Substitutions in a nanobody directed at a DUF2059 domain-containing protein

Target, a DUF2059 domain-containing protein from Comamonadaceae: MRRTTAWTFFFAATLAFGQSEDSALKMVKALRLGDNLAGLTYQIAKTTTTFKIVETTLNPQKADELLKAEMALVLPKYREQWNANLAQAWAPLMTAAEFDSVASDKQQSPFAGKFVSLQDKAGAAMKVNSEPLLKTVLKEVLSGVFEKATPKK

Starting nanobody: QVQLQESGGGLVQAGGSLRLSCAASRSLSSMFTTNWYRQPPGMQRELVATIISSGGTFYADSVKGRFTISRDRARNTVYLQMNSLKPEDTGVYYCNAEGLSSGSMEWGSYWGQGTQVTVSS

The predicted pose of the binder on its target:
């Protein structure tokens, strides 16, 4: 039947093109994997000379409060892209069906063990694909805290 | 990885001026912060001046109004203009750049070899 053949090819092509990455993104969101942007940004920021200057200028408590406040302003702008980058890092590692299962059933998924075993590979890919985004986030956060702690005259 | 090379140090009389240069092997736009530190004889290394990627600057109190940090992005070079030099400014001056390491999510810190500044009375 000509309509069935055409629909089957279109359906298969559409699923193959975006299916794995779309399912990976659903898993990333369902497991809240993207929440690590905040932790990573905070840990790195605290080690910088820029933050040490802010601590010396204000005090450690006020510097920390300013950093967290600045992160609350900046990070939401990058959450969507950060999740998309995580999905790209995961997409080649599991099938769409496996992503869908983990997204739905989490620790109860038959693929939960596979997910755990692949976290280091996904993390390595994320480090490569997300360096530019993390640079942008850190630049905005650290510049914001610096300028607010050291007002221009 | 970034390589930094300082130049412009030397012997100068009190009240004189020097301009230190820090040439980077790669674009300074890949670094967030460039700093000048100094180590006076028998003392710990101390921060002198900072320039961040947005152009904001910071100076230690002991050098405010006398020293100016600046950046030439086209030449991948950061300068420290040191005016009204005092004997207390004597020390080894180090260039330092900080930023996210290429190919990783780790904060890198890179140092030059240092350049001697000696201010005679």
């Amino acid at each position: 039947m000509r309509r069935t053949t055409a629909w089957t090819f279109f359906f298969a092509a559409t699923l193959a093109f975006g299916q794995s990455e779309d399912s990976a993104l659903k898993m990333v969101k369902a497991l809240r994997l993207g929440d690590n942007l905040a932790g990573l940004t905070y840990q790195i920021a605290k080690t910088t000379t820029t933050f040490k200057i802010v601590e010396t200028t204000l005090n450690p408590q006020k510097a920390d409060e300013l950093l967290k406040a600045e992160m609350a302003l900046v990070l939401p702008k990058y959450r969507e892209q950060w999740n998309a980058n995580l999905a790209q890092a995961w997409a080649p590692l599991m099938t769409a069906a496996e992503f869908d299962s983990v997204a739905s059933d989490k620790q109860q998924s038959p693929f939960a063990g596979k997910f755990v075993s692949l976290q280091d590979k996904a993390g390595a890919a994320m480090k490569v694909n997300s360096e530019p985004l993390l640079k942008t986030v850190l630049k905005e956060v650290l510049s914001g805290v610096f300028e607010k702690a050291t007002p221009k005259k | 990885q970034v390589q930094l090379q300082e130049s412009g140090g030397g012997l100068v009389q009190a009240g004189g001026s020097l301009r230190l240069s820090c040439a980077a092997s790669r674009s300074l736009s890949s670094m967030f912060t460039t700093n000048w530190y100094r180590q006076p004889p028998g003392m710990q290394r101390e921060l002198v001046a900072t320039i961040i990627s947005s152009g904001g600057t910071f100076y230690a109190d002991s050098v405010k109004g006398r020293f100016t940090i600046s950046r030439d992005r086209a030449r991948n070079t950061v300068y420290l203009q040191m005016n009204s030099l005092k004997p207390e400014d004597t020390g080894v001056y180090y260039c330092n750049a900080e930023g996210l390491s290429s190919g990783s999510m780790e904060w890198g810190s890179y140092w030059g070899q240092g350049t001697q500044v000696t201010v005679s009375s």

The site was largely helical, with target residues 40–57 on one side and 126–147 on the other. All structures and binding effects described here were computed, not measured. Numbering runs sequentially along each chain, without an antibody scheme. Substituted residues belong to the binder and their contacts to the target. Each trial modified the template, the best design so far.

The first trial was S30T+T33A+F58P. In CDR1, Ser30 had grazed Lys135 and Thr33 had hydrogen-bonded to target Thr50; in CDR2, Phe58 had rested on Ile53 and Phe146. The prediction was a large regression. No reliable pose emerged, but proline may have distorted the strand while removing an aromatic contact.

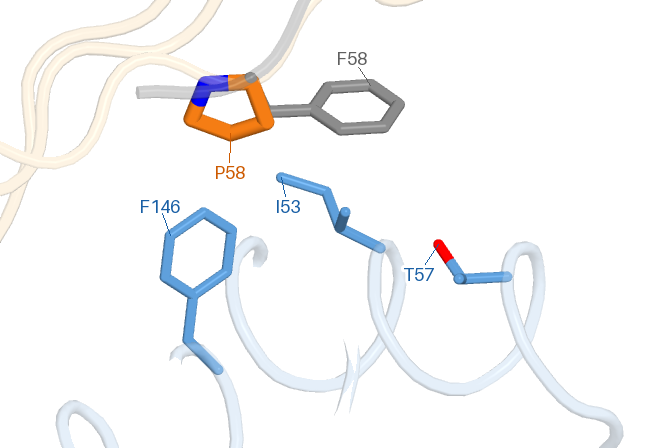
F58P beside target Ile53, Thr57 and Phe146, with the old side chain gray, the new one orange and target residues blue. Dashes in these pictures mark polar contacts in a single prediction; the text goes by what most predictions agree on, which may be fewer bonds.

S30V+L100Q changed Ser30 and CDR3's Leu100, which had lain against Glu131, Leu134 and Lys135. Predicted affinity came out far behind the template. The pose was again uncertain, although a polar amide plausibly suited Leu134 poorly.

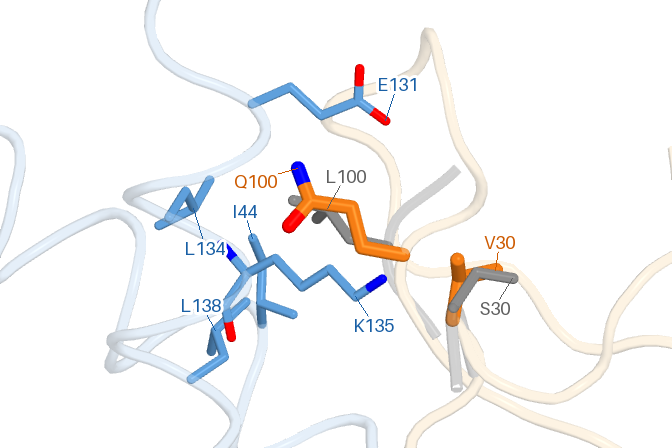
L100Q and S30V, with target Ile44, Glu131, Leu134, Lys135 and Leu138.

In S104Y+M105Q, also in CDR3, Ser104 had lacked a stable contact, whereas Met105 had nestled among Trp82, Lys127, Ser130 and Leu134. Modelled affinity declined. Tyr104 found no lasting partner. Gln105 reached Leu40 and hydrogen-bonded to Ser130 but lost Trp82, suggesting that this pocket preferred a nonpolar occupant.

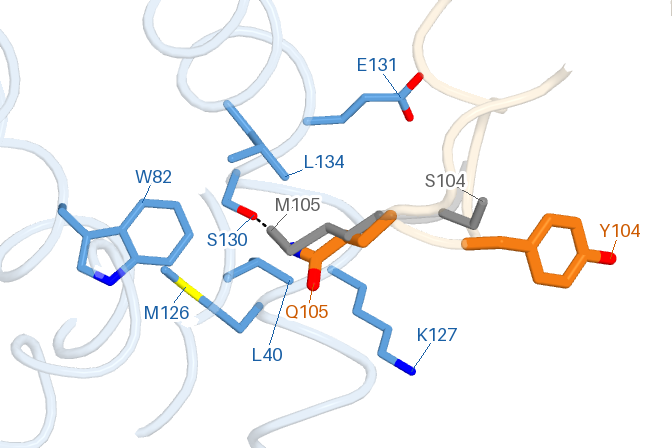
M105Q and S104Y, with the target pocket around Trp82, Ser130 and Leu134.

S104T+M105F revisited those residues, one free and one in the pocket. Predicted binding improved, and this variant became the template. Phe105 kept methionine's partners and added Leu40, Met126 and Glu131, while binder Leu100 gained Leu138. Since Thr104 only skimmed the surface, fuller pocket filling was the likeliest explanation, though it was not isolated.

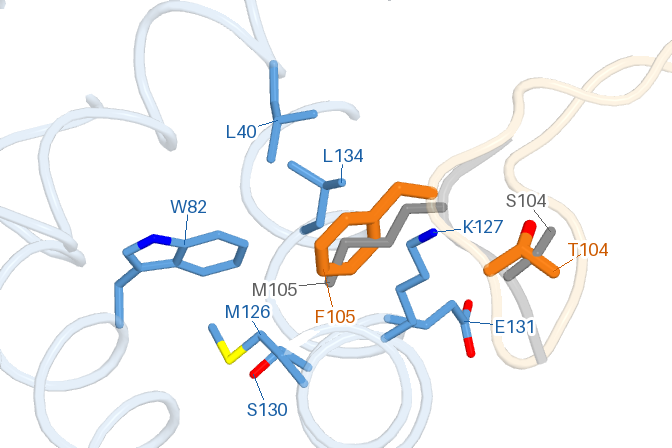
M105F and S104T, with target Leu40, Trp82, Met126 and Leu134.

F32L+E98D altered CDR1's Phe32, which had touched target Thr50, Lys139 and Leu142, and CDR3's Glu98, which had hydrogen-bonded to Thr49's side chain and backbone. This variant was expected to bind far more weakly. Leu32 shifted toward Leu138, Asp98 missed the backbone bond, and binder Thr33 and Tyr37 lost their hydrogen bonds. The smaller side chains apparently could not span the same gaps.

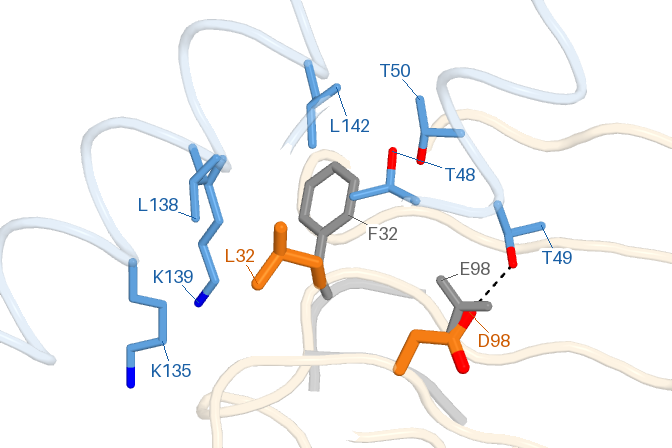
F32L and E98D, with target Thr49, Thr50, Leu138, Lys139 and Leu142.

T57S+N96E+F105N replaced Thr57 and Asn96, which had brushed Phe146 and Thr49 respectively, and the pocket-filling Phe105. A large regression was computed. Ser57 remained peripheral, Glu96 had no stable partner, and Asn105 retained only Lys127 and Leu134. A small polar group probably left the pocket underfilled.

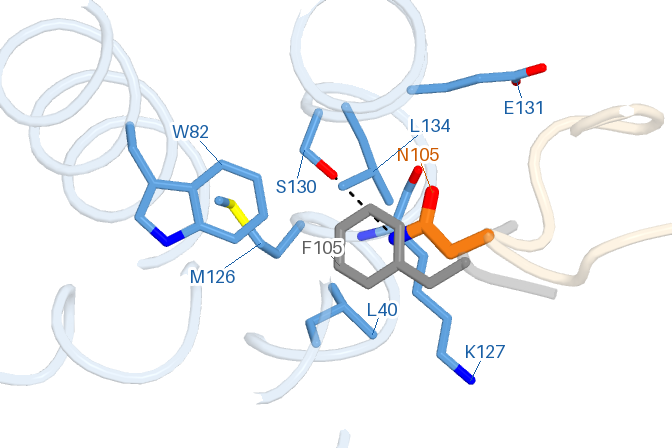
F105N, with target Leu40, Trp82, Lys127 and Leu134.

S30H+E98I changed Ser30, near Lys135, and Glu98, the partner of Thr49. Modelled affinity fell far behind the template. No dependable pose was available to explain this, but isoleucine's side chain cannot form glutamate's hydrogen bonds.

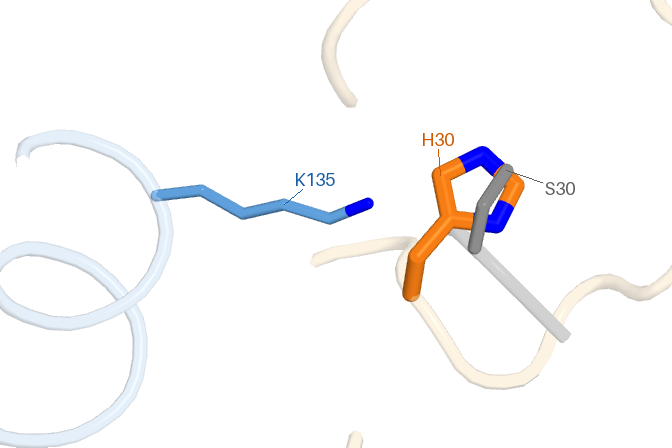
S30H beside target Lys135, with the variant superimposed on the earlier design's pose.

In T33S+T57L+S101R, Thr33 had bonded to target Thr50, while Thr57 and CDR3's Ser101 had only bordered Phe146 and Glu131. Predicted affinity improved, and all three substitutions entered the template. Ser33 gave up the hydrogen bond, Leu57 and Arg101 stayed marginal, and binder Glu98 added packing against Thr49. These contacts did not clearly explain the gain.

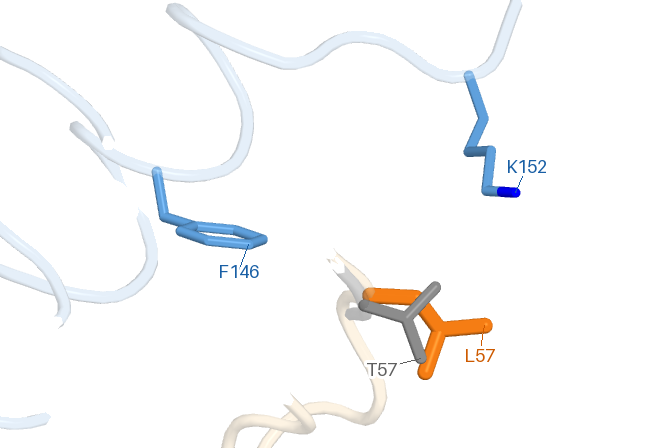
T57L, with target Phe146 and Lys152.

F58L+L100V+T104S shortened Phe58, on Ile53 and Phe146; Leu100, along the helix from Glu131 to Leu138; and the peripheral Thr104. Computed binding worsened. Leu58 traded Ile53 for Thr150, Ser104 stayed peripheral, and Val100 lost both Leu134 and Leu138. Valine was probably too short for that hydrophobic patch.

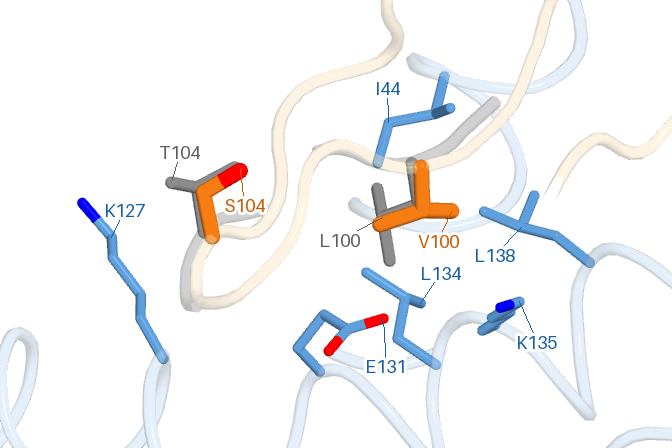
L100V and T104S, with target Lys127, Glu131, Leu134 and Leu138.

F32L+L57N+L100S replaced Phe32, beside Lys139 and Leu142; Leu57, at the edge of Phe146; and Leu100, over Leu134 and Leu138. The variant was predicted to be a far weaker binder. Leu32 exchanged target Thr50 for Thr48, Asn57 remained marginal, and Ser100 touched only Glu131. Its new hydrogen bond there seemed poor compensation for the lost nonpolar packing.

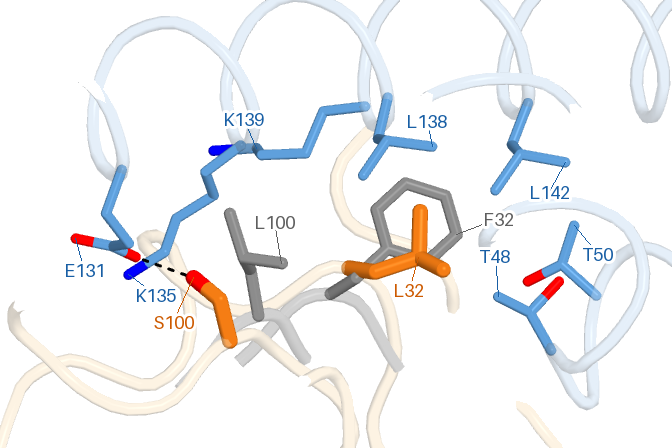
F32L and L100S, with target Thr48, Thr50, Glu131, Leu138 and Leu142.

F32L+G56A+G103M changed Phe32, which had bridged target Thr50 and Leu142, and two glycines: Gly56 near Phe146, and Gly103, whose backbone had bonded to Glu131. The prediction was a regression. Ala56 met Phe146, but Leu32 let go of both bridged residues, Met103 exchanged the bond for contact with Val128, and binder Trp107 lost Leu138 and Leu142. Packing between the helices had probably loosened.

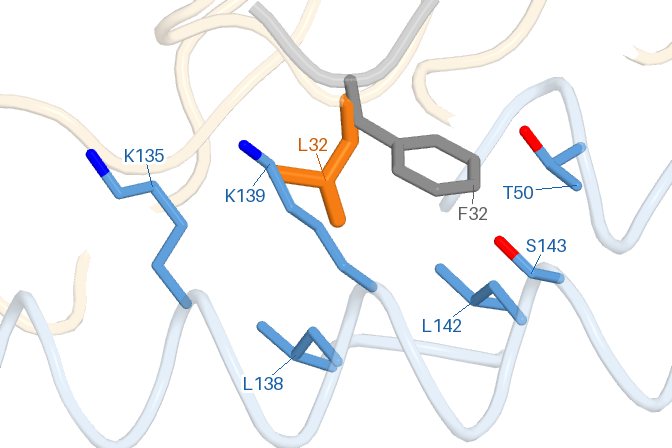
F32L, with target Thr50, Lys135, Leu138, Lys139 and Leu142.

In S53N+E98R+L100N, Ser53 had skirted Lys139 and Ser143, Glu98 had held Thr49, and Leu100 had covered Leu134 and Leu138. Predicted affinity came out far behind. The binder adopted another pose, with Asn53 on Asn36, Asn100 on Leu40 and Arg98 salt-bridged to Asp120. Reversing a charge while removing a hydrophobic contact plausibly undid the original fit.

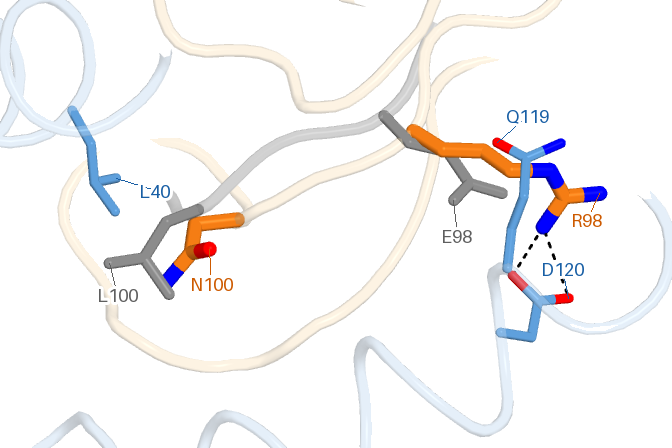
L100N and E98R, with target Leu40, Gln119 and Asp120, and the old binder superimposed on the new pose.

S30Y+S33L+T50Y enlarged Ser30, backbone-bonded to Lys135; Ser33, lightly touching target Thr50; and CDR2's own Thr50, against Ile53. Modelled affinity declined sharply. Tyr30 and Leu33 kept similar contacts, while Tyr50 added target Thr49, Thr50 and Phe146. However, binder Phe32 lost target Thr50 and binder Tyr37 lost its bond to Thr49, suggesting that the ring crowded its neighbours.

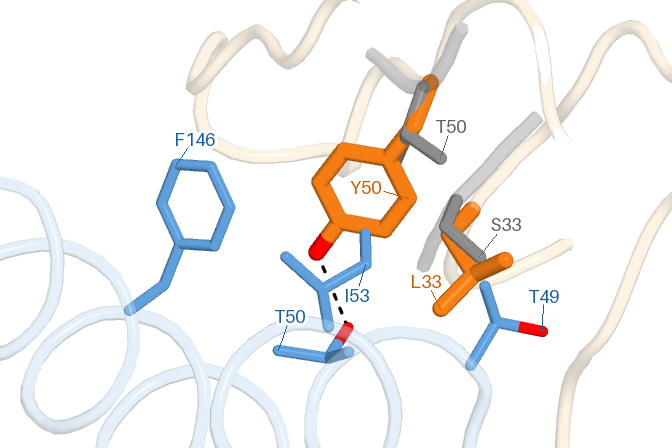
T50Y and S33L, with target Thr49, Thr50, Ile53 and Phe146.

F32Y+S33N+S53D altered Phe32, on target Thr50, Lys139 and Leu142, and the lightly engaged Ser33 and Ser53. Predicted binding worsened. Tyr32 bonded to Ser143's backbone, Asn33 bonded to target Thr50, and Asp53 formed a salt bridge with Lys139. Binder Ile52 and Trp107 meanwhile lost Ser143 and Leu142 respectively. The polar gains may not have repaid this lost packing and the cost of shedding water.

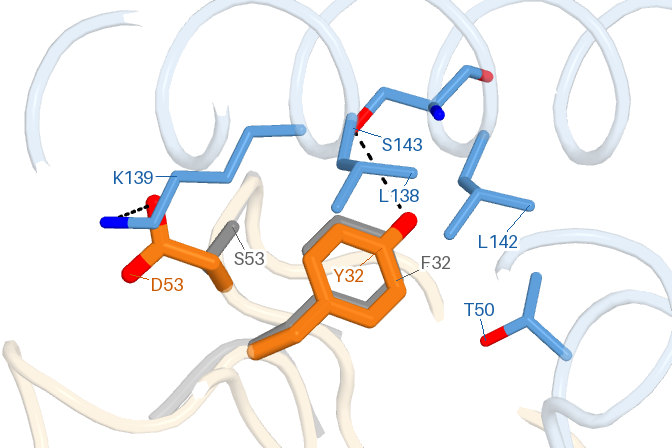
F32Y and S53D, with target Thr50, Lys139, Leu142 and Ser143.

S54R+F58L+S102R replaced Ser54, near Ser143 and Glu147; Phe58, on Ile53 and Phe146; and Ser102, near Glu131. The variant was expected to bind about as well as the template, which was retained. Arg54 formed a salt bridge with Glu147, Leu58 again traded Ile53 for Thr150, and Arg102 remained marginal. Either leucine was tolerated or the salt bridge offset its cost.

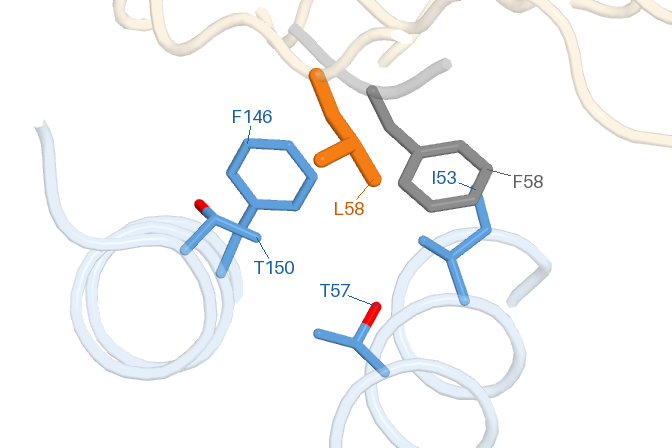
F58L, with target Ile53, Thr57, Phe146 and Thr150.

N35Q+W107L changed CDR1's Asn35, against Thr49, and CDR3's Trp107, against Ile44, Thr48, Leu138 and Leu142. The prediction was essentially no change, and the template stood. Gln35 kept Thr49, while Leu107 touched only Thr47 and Thr48. New CDR1 contacts with Thr48, Lys135 and Lys139 may have compensated for the missing ring.

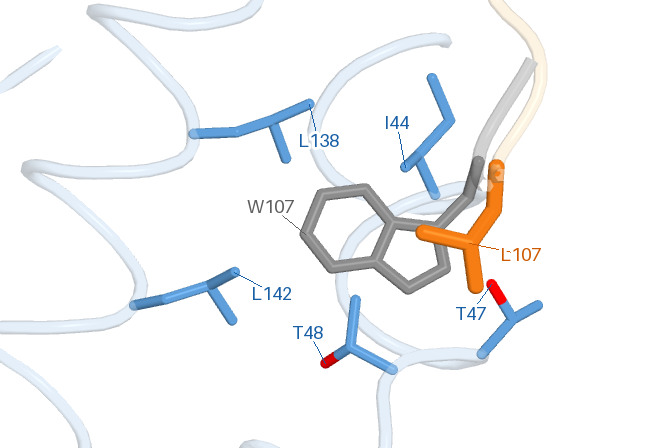
W107L, with target Ile44, Thr47, Thr48, Leu138 and Leu142.

The best design overall carried T33S+T57L+S101R+S104T+M105F. It had a confidently modelled interface and was predicted to bind far better than the starting nanobody.

Final nanobody: QVQLQESGGGLVQAGGSLRLSCAASRSLSSMFSTNWYRQPPGMQRELVATIISSGGLFYADSVKGRFTISRDRARNTVYLQMNSLKPEDTGVYYCNAEGLRSGTFEWGSYWGQGTQVTVSS

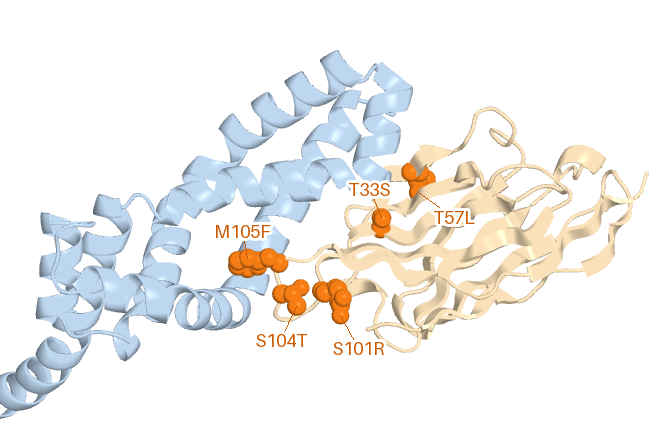
The final complex, with the target pale blue, the binder pale orange and side chains differing from the start as orange spheres.

Although no substitution was tested alone, the predictions favored hydrophobic filling supported by a few well-placed hydrogen bonds. On the binder, they favored phenylalanine at 105 for the pocket lined by target Leu40, Trp82, Met126 and Leu134; leucine at 100 for Leu134 and Leu138; phenylalanine at 32 for Leu142; and glutamate at 98, long enough to reach Thr49's backbone. Binder Ile52, Phe58 and Trp107 supplied further packing, though leucine at 58 or 107 was tolerated in some combinations.

The predictions disfavored polar residues at binder positions 100 and 105, shortening at 32, 98 or 100, and probably bulk at 50 or proline at 58. Every variant replacing Ser30 also fared poorly, always alongside other suspect changes. Added hydrogen bonds and salt bridges did not by themselves signal a better design, especially where existing packing was lost.